Client: How can a small helical binder cover exposed nonpolar side chains while satisfying the polar and charged groups around them? That is the problem at this site on a head-tail adaptor protein from Actinomycetes.

Target: MSLNQLLTQPLSVQTMGAPTKDAYGDEIPGGLGTPFVVLGFLEQKASVEFQADRDTTVSDWVAHMRVTRLSGATWIPTLIGHLDQITFQGQLFQVNGVPEHAYNPRLQAVSHLICKLVAISG

Starting 77-residue minibinder: MSEKQKELAKKLIELIKGSPSFTEKQVEYIAEQLDTGKRSARAIAFRVATNMIDFGEENPEIKALIAEIMEQIKKEQ

Predicted structure:
Amino acid sequence: MSLNQLLTQPLSVQTMGAPTKDAYGDEIPGGLGTPFVVLGFLEQKASVEFQADRDTTVSDWVAHMRVTRLSGATWIPTLIGHLDQITFQGQLFQVNGVPEHAYNPRLQAVSHLICKLVAISG
Amino acid sequence: MSEKQKELAKKLIELIKGSPSFTEKQVEYIAEQLDTGKRSARAIAFRVATNMIDFGEENPEIKALIAEIMEQIKKEQ
């Protein structure tokens, strides 16, 4: 069985650059890189007992991603990390924490990446 | 999720009851998630596929039904 038939959503990824410093030594947040597409599956995990205490929007979002992506005509490893951003269907998310590599010991290979997300639009 | 997608996901849940890749408790949890609308048919198909890969199960009926779910989703887009 292959996950490729299930990992078909085009997720637009922008990596977060490292912080720099201005002329006064104050930190400047890193900028977003050029968008690239990773094929995957973005889902919302709802909690039955979870309720936003106020009007806050809190979502348990997860992106499952292929371990490679197309760069021009070449497949290269998908590089995505903490604070990187994902856009899908006009909705913006930020990666929360270090992505998991779903290692399958039977295959001795990573089958896909798992990114916990926070919705940051709104 | 359409009624057709939900119907296909229910058929998938019936198939995995006999699968070594799932415990009875896992099947009950997946069924509850579908019935309450907390998970889409696609999410259920993804969970089933990953469990089968992790367990190393080859089951043509389950594979075919997953493909059918994905085709139905494409038709409805």

Consultant: Every structure and outcome here is a computed prediction, with nothing measured. Binder helix 3 lies across the target's L3, L6, L7 and F41, helix 4 meets its M1 and L6, and a loop faces its E43 and K45. Each mutant carries binder substitutions and is compared with the template, the best design so far.

Client: How does K63R/I66Y affect the thermodynamic favourability of binding?

Consultant: It is predicted to fall sharply. In helix 4, both original residues touch target M1, and I66 also meets L6. The mutant has no reliable placement; tyrosine may be too bulky, but either substitution could be responsible.

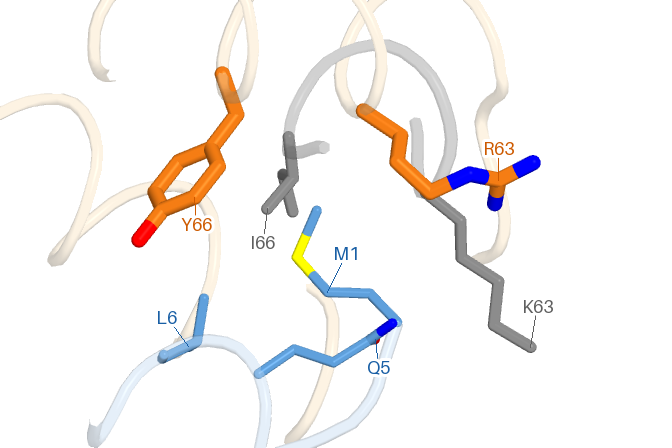
K63R/I66Y near target M1, Q5 and L6, with old side chains gray, new ones orange and target residues blue. These views use one predicted model apiece and draw its polar contacts as dashes; the text counts only contacts that most of the models share.

Client: Consider R42S/K63V. Does it raise, lower or preserve binding?

Consultant: It greatly lowers predicted binding. In helix 3, R42 hydrogen-bonds to target T8 and the L6 backbone while resting against Q9 and F41. Serine probably lacks that reach, though the mutant's pose is uncertain and K63V may contribute.

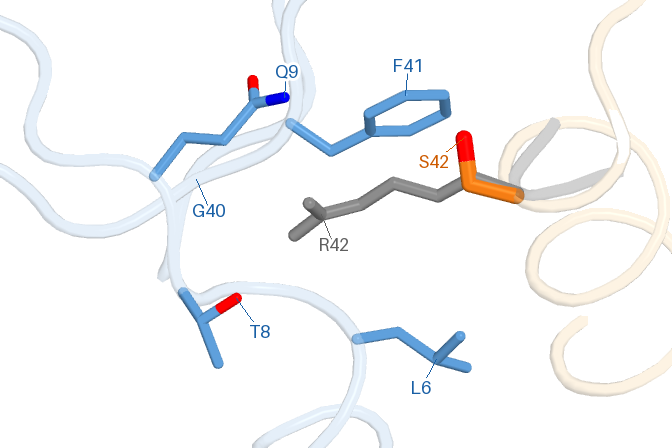
R42S near target L6, T8, Q9 and F41.

Client: Which way does F46Y shift affinity?

Consultant: Steeply downward, by prediction. F46, in helix 3, nestles among target L3, L6, L7, F41, H64 and H112. One added hydroxyl leaves no convincing pose, suggesting that this largely nonpolar pocket lacks room or a hydrogen-bond partner for it.

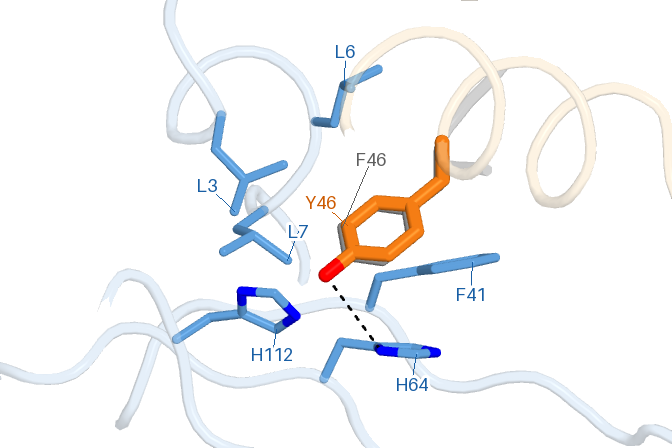
F46Y among target L3, L6, L7, F41, H64 and H112.

Client: Does R42F/I53V bind better or worse than the template?

Consultant: Worse, as modelled. Phenylalanine gives up arginine's hydrogen bonds and lies against target F41, E43 and H64. Further along helix 3, valine keeps target M1 and L3 but loses the backbone bond to N104. The binder shifts, its S40 bonding to target E43 as its R39 salt bridge breaks.

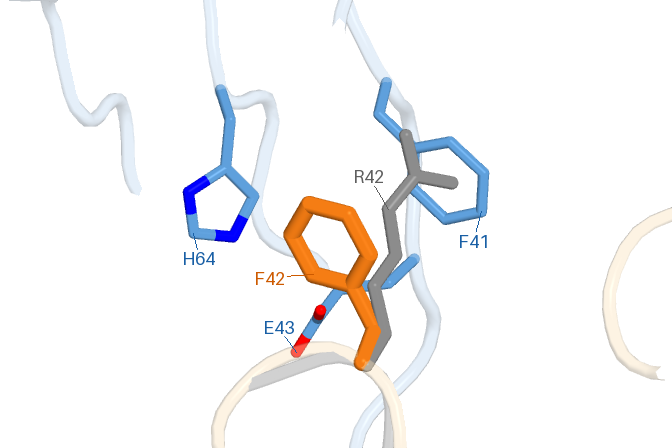
R42F near target F41, E43 and H64.

Client: Does F46P/A49E weaken or strengthen the association?

Consultant: It is expected to weaken it severely, leaving the pose unresolved. Proline removes the pocket-filling ring and may distort helix 3. Glutamate puts a charge where alanine only grazes target M1, L3 and L6.

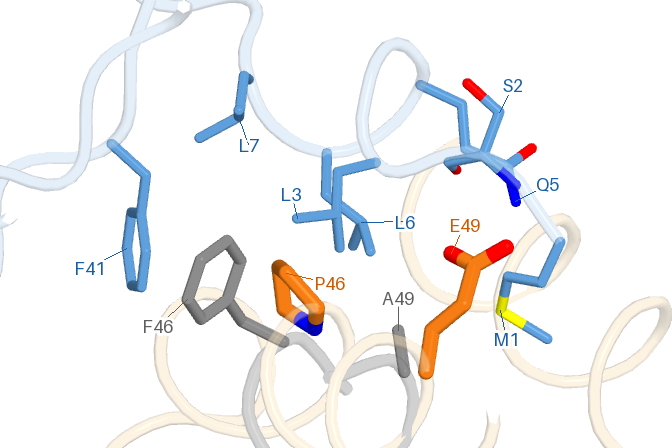
F46P/A49E near target M1, L3, L6, L7 and F41.

Client: Is T50I/K63M a stronger binder than the template?

Consultant: No, it is predicted to be equivalent, so the template stays. In helix 3, isoleucine keeps threonine's contact with target L3 and adds H112. Methionine touches target M1 as lysine does, while binder I66 loses that contact.

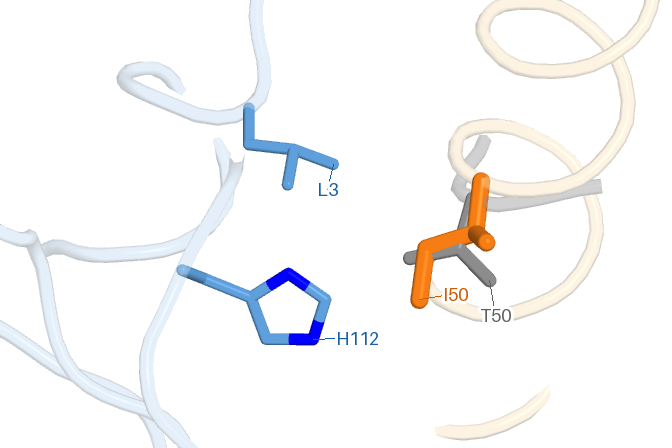
T50I near target L3 and H112.

Client: What does A43V/K63R do to the favourability of binding?

Consultant: It goes down in the prediction. A43, in helix 3, sits against target F41, where branched valine may be crowded. Without a dependable pose, and with K63R alongside, that remains a guess.

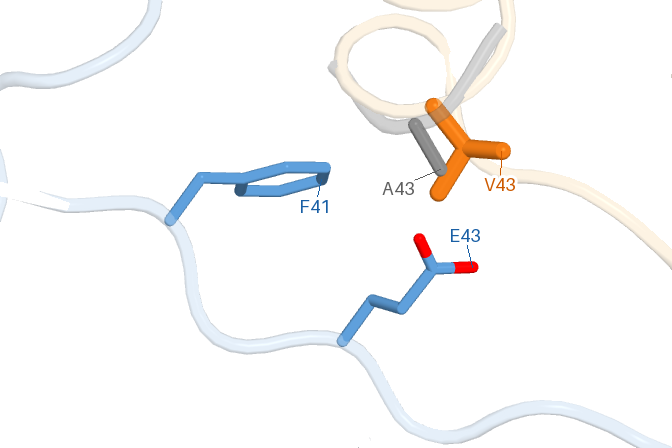
A43V near target F41 and E43.

Client: Take M52A. Is binding raised, lowered or preserved?

Consultant: Preserved, as computed, and the template is unchanged. Alanine still reaches target M1 from helix 3, and binder I62 now touches it too, so the long methionine seems dispensable.

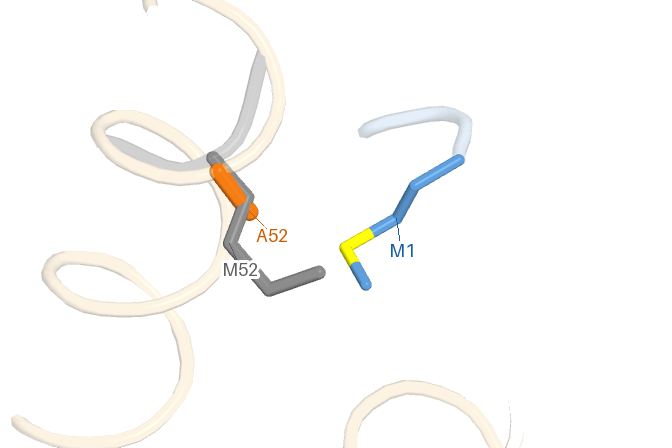
M52A beside target M1.

Client: Predict the direction in which F46W/E58K moves affinity.

Consultant: Downward; a large drop is expected, with no settled pose. Tryptophan may overfill phenylalanine's pocket, although the charge reversal at loop residue E58, which only brushes target M1, could also matter.

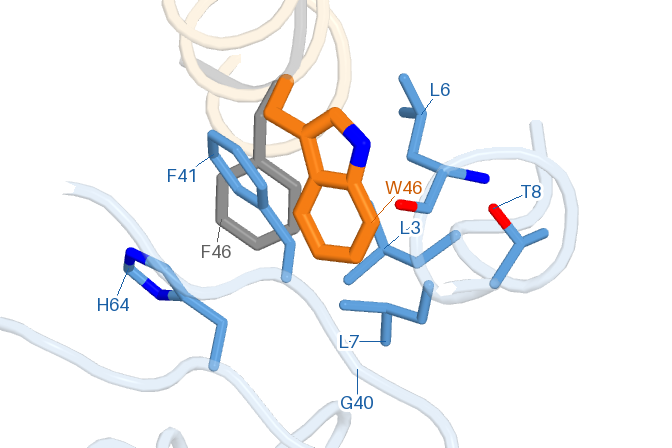
F46W among target L3, L6, L7, F41 and H64.

Client: Tell me whether I66T leaves binding better or worse.

Consultant: Worse, by prediction. Isoleucine spans target M1 and L6, whereas the smaller, more polar threonine reaches only L6, probably covering the patch less well. Binder R39 also stops resting on target K45.

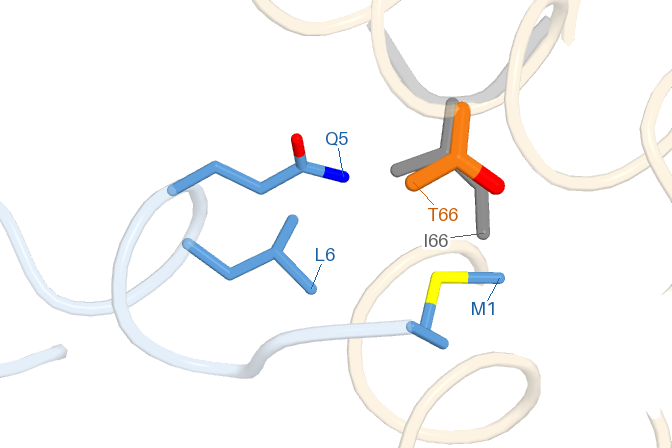
I66T near target M1, Q5 and L6.

Client: Is the association strengthened or weakened by A43D/D54L?

Consultant: Greatly weakened, as modelled, with no trustworthy pose. Aspartate brings a probably unwelcome charge against target F41. Leucine replaces a helix 3 carboxylate at the fringe of target N104 and R106, so either change could hurt.

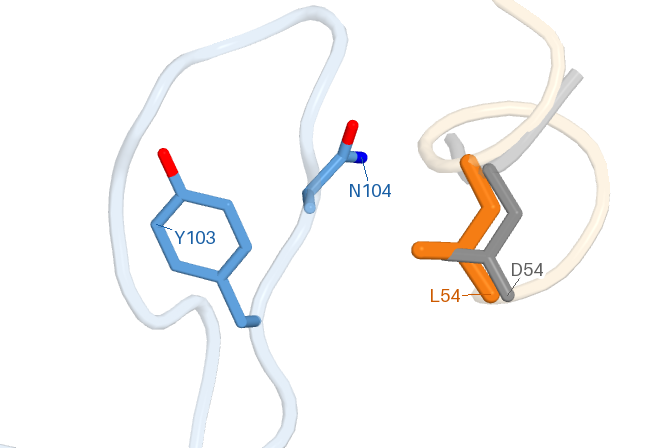
D54L near target Y103 and N104.

Client: Does R39W/F46Y bind more strongly than the template?

Consultant: No, it is predicted to be far weaker, and its placement is uncertain. Tryptophan cannot make the loop arginine's salt bridge to target E43, but F46Y alone already produces a large loss.

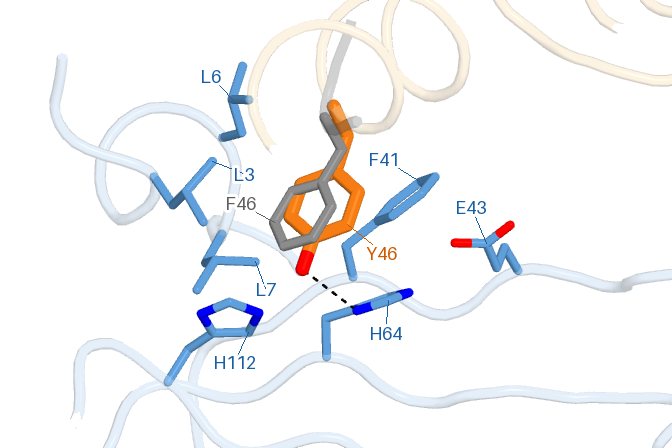
F46Y near target L3, L6, L7, F41 and H64.

Client: How does the favourability of binding respond to A45V/I53Q?

Consultant: It is predicted to go up, and this mutant becomes the template. In helix 3, valine rests on target L6, which alanine hardly reaches. Q53 keeps target L3, trades M1 packing for L107, and bonds through its backbone to R106 instead of N104. Binder E58 gains a hydrogen bond to the target M1 backbone, though T50 and I66 lose target L3 and L6, respectively. Neither substitution can be credited alone.

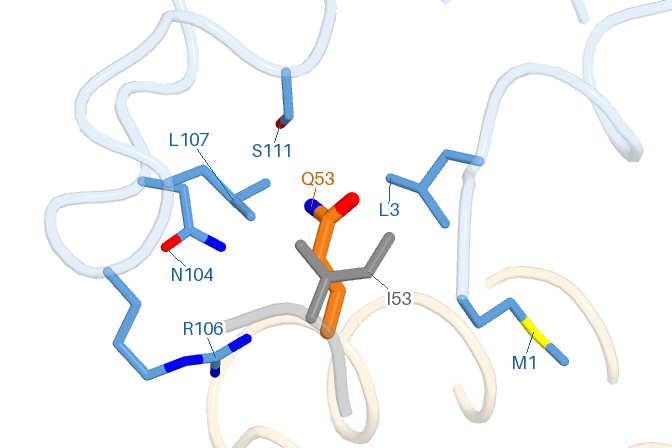
I53Q near target M1, L3, N104, R106 and L107.

Client: Consider R42Q. Does binding rise, fall or hold?

Consultant: Predicted binding falls sharply. Glutamine keeps target F41 but loses the T8 hydrogen bond and Q9 contact. Binder Q53 also leaves target L107, and the E58 bond breaks, suggesting that the disturbance spreads along the interface.

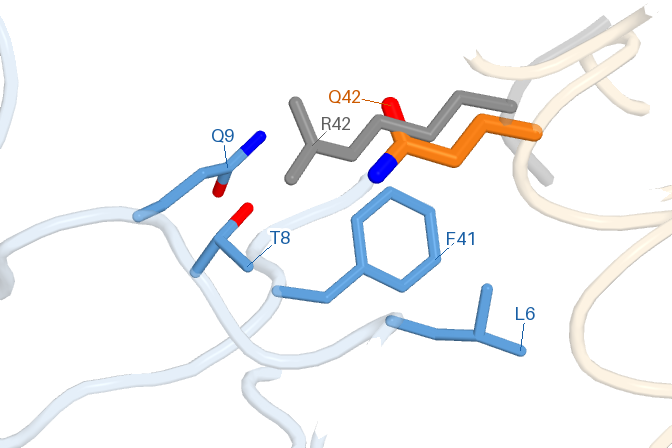
R42Q near target L6, T8, Q9 and F41.

Client: In which direction does A9L/R42H shift affinity?

Consultant: Upward, as computed, and both substitutions join the template. Histidine also gives up target T8 and Q9, but hydrogen-bonds to the L6 backbone while lying against F41. Binder A49 gains target M1. A compact polar ring may suit this spot. Position 9, in helix 1, has no consistent target contact either way, though an indirect contribution is possible.

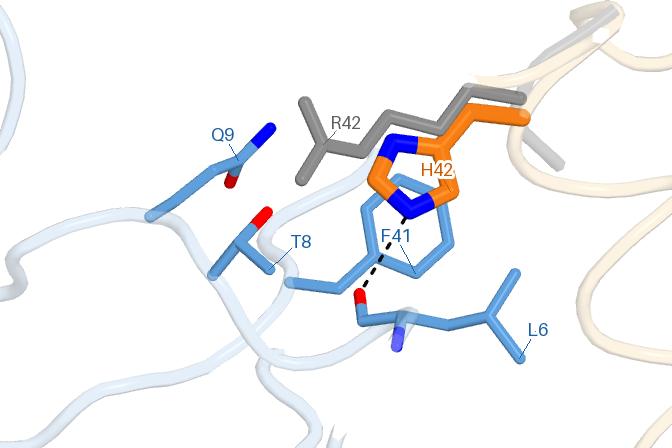
R42H near target L6, T8, Q9 and F41.

Client: Is binding better or worse with A49H/F55N?

Consultant: Worse, by prediction. Histidine bonds to the target M1 backbone and touches L3 and L6, while asparagine loses the faint contact of F55, in helix 3, with target R106. The binder shifts, perhaps to accommodate histidine. Its E58 gains a salt bridge to target R106, but V45 and M52 come off target L6 and M1.

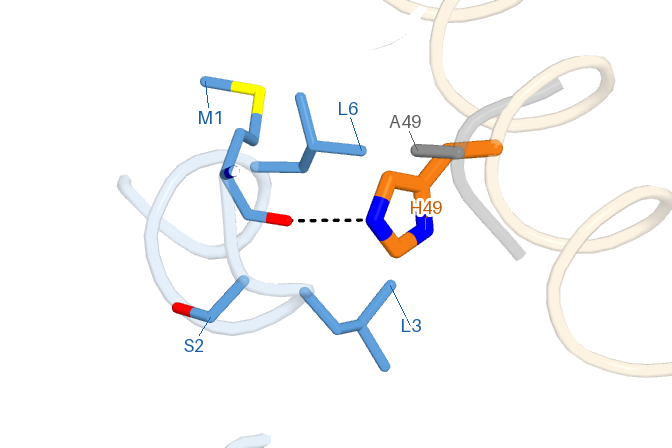
A49H near target M1, S2, L3 and L6.

Client: Does H42N/Q53I strengthen or weaken the association?

Consultant: It is expected to weaken it. Asparagine keeps histidine's contacts. Isoleucine still touches target L3 and L107 but cannot make the hydrogen bonds that Q53 forms in this template, to N104 and the M1 backbone. Binder A49 and E58 also lose target M1. Those losses are a plausible cause, though H42N may contribute.

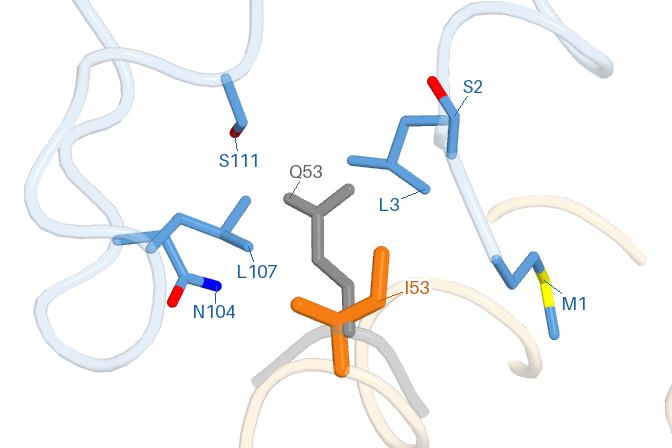
Q53I near target M1, L3, N104 and L107.

Client: Is R39Y a stronger binder than the template?

Consultant: Yes, it is predicted to be stronger, and it is carried forward. Tyrosine still lies against target K45 but without arginine's positive charge, probably relieving repulsion. Binder R47 takes over the salt bridge to target E43, and binder K38 gains contact with target A46.

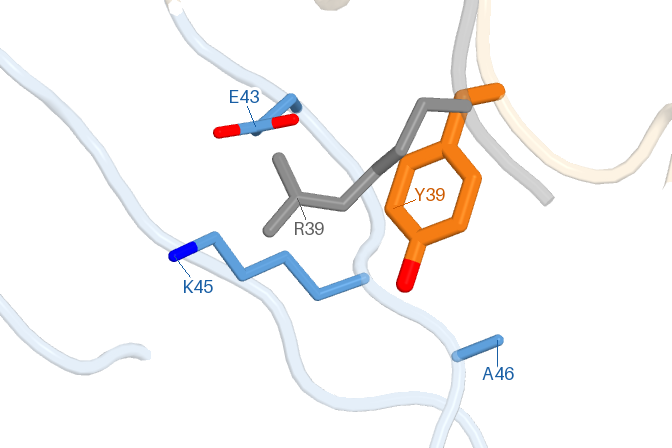
R39Y near target E43, K45 and A46.

Client: How is the favourability of binding affected by F46L/E58K?

Consultant: It drops steeply in the prediction, leaving no credible pose. Leucine probably fills the pocket less well than phenylalanine, and lysine cannot accept a hydrogen bond from the target M1 backbone as glutamate can. Their effects cannot be separated.

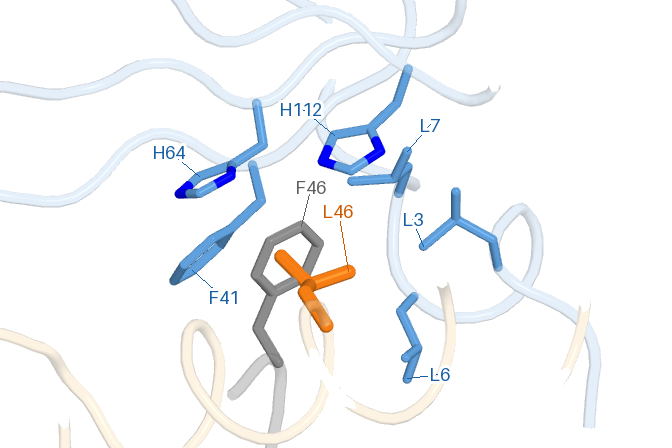
F46L among target L3, L6, L7, F41, H64 and H112.

Client: Which design is best overall?

Consultant: The one carrying A9L/R39Y/R42H/A45V/I53Q. It is predicted to bind far better than the start, with a confidently modelled interface.

Final sequence: MSEKQKELLKKLIELIKGSPSFTEKQVEYIAEQLDTGKYSAHAIVFRVATNMQDFGEENPEIKALIAEIMEQIKKEQ

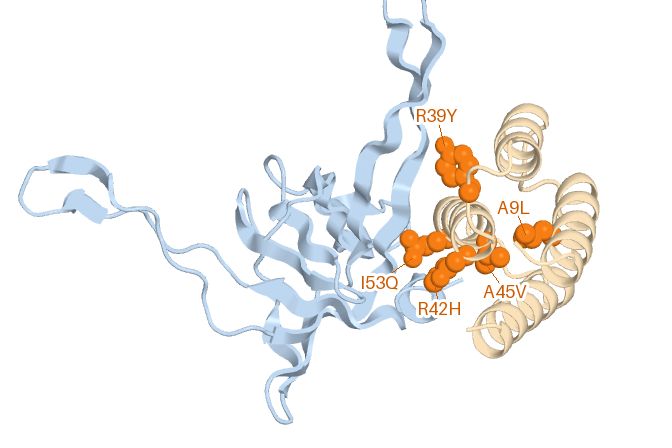
The final complex, with the target pale blue, the binder pale orange and side chains that differ from the start as orange spheres.

Client: What does this target want from a binder?

Consultant: The predictions favour a nonpolar centre on helix 3, with F46 in the pocket formed by target L3, L6, L7, F41 and H64. Around it they favour compact side chains: A43 on target F41, V45 on L6, and A49 on M1 and L6. In helix 4, isoleucine is preferred to threonine at 66, while positions 50, 52 and 63 tolerate some change.

At the rim, they favour hydrogen-bonding side chains: H42 to the target L6 backbone and, in the final model, Q53 to S111, D54 to N104 and E58 to the M1 backbone. Uncharged Y39 suits target K45, with binder R47 pairing with target E43.

They argue most directly against tyrosine at 46 and glutamine at 42. Other replacements of F46, and bulk or charge at 43 or 49, also look best avoided, although that evidence comes from paired substitutions.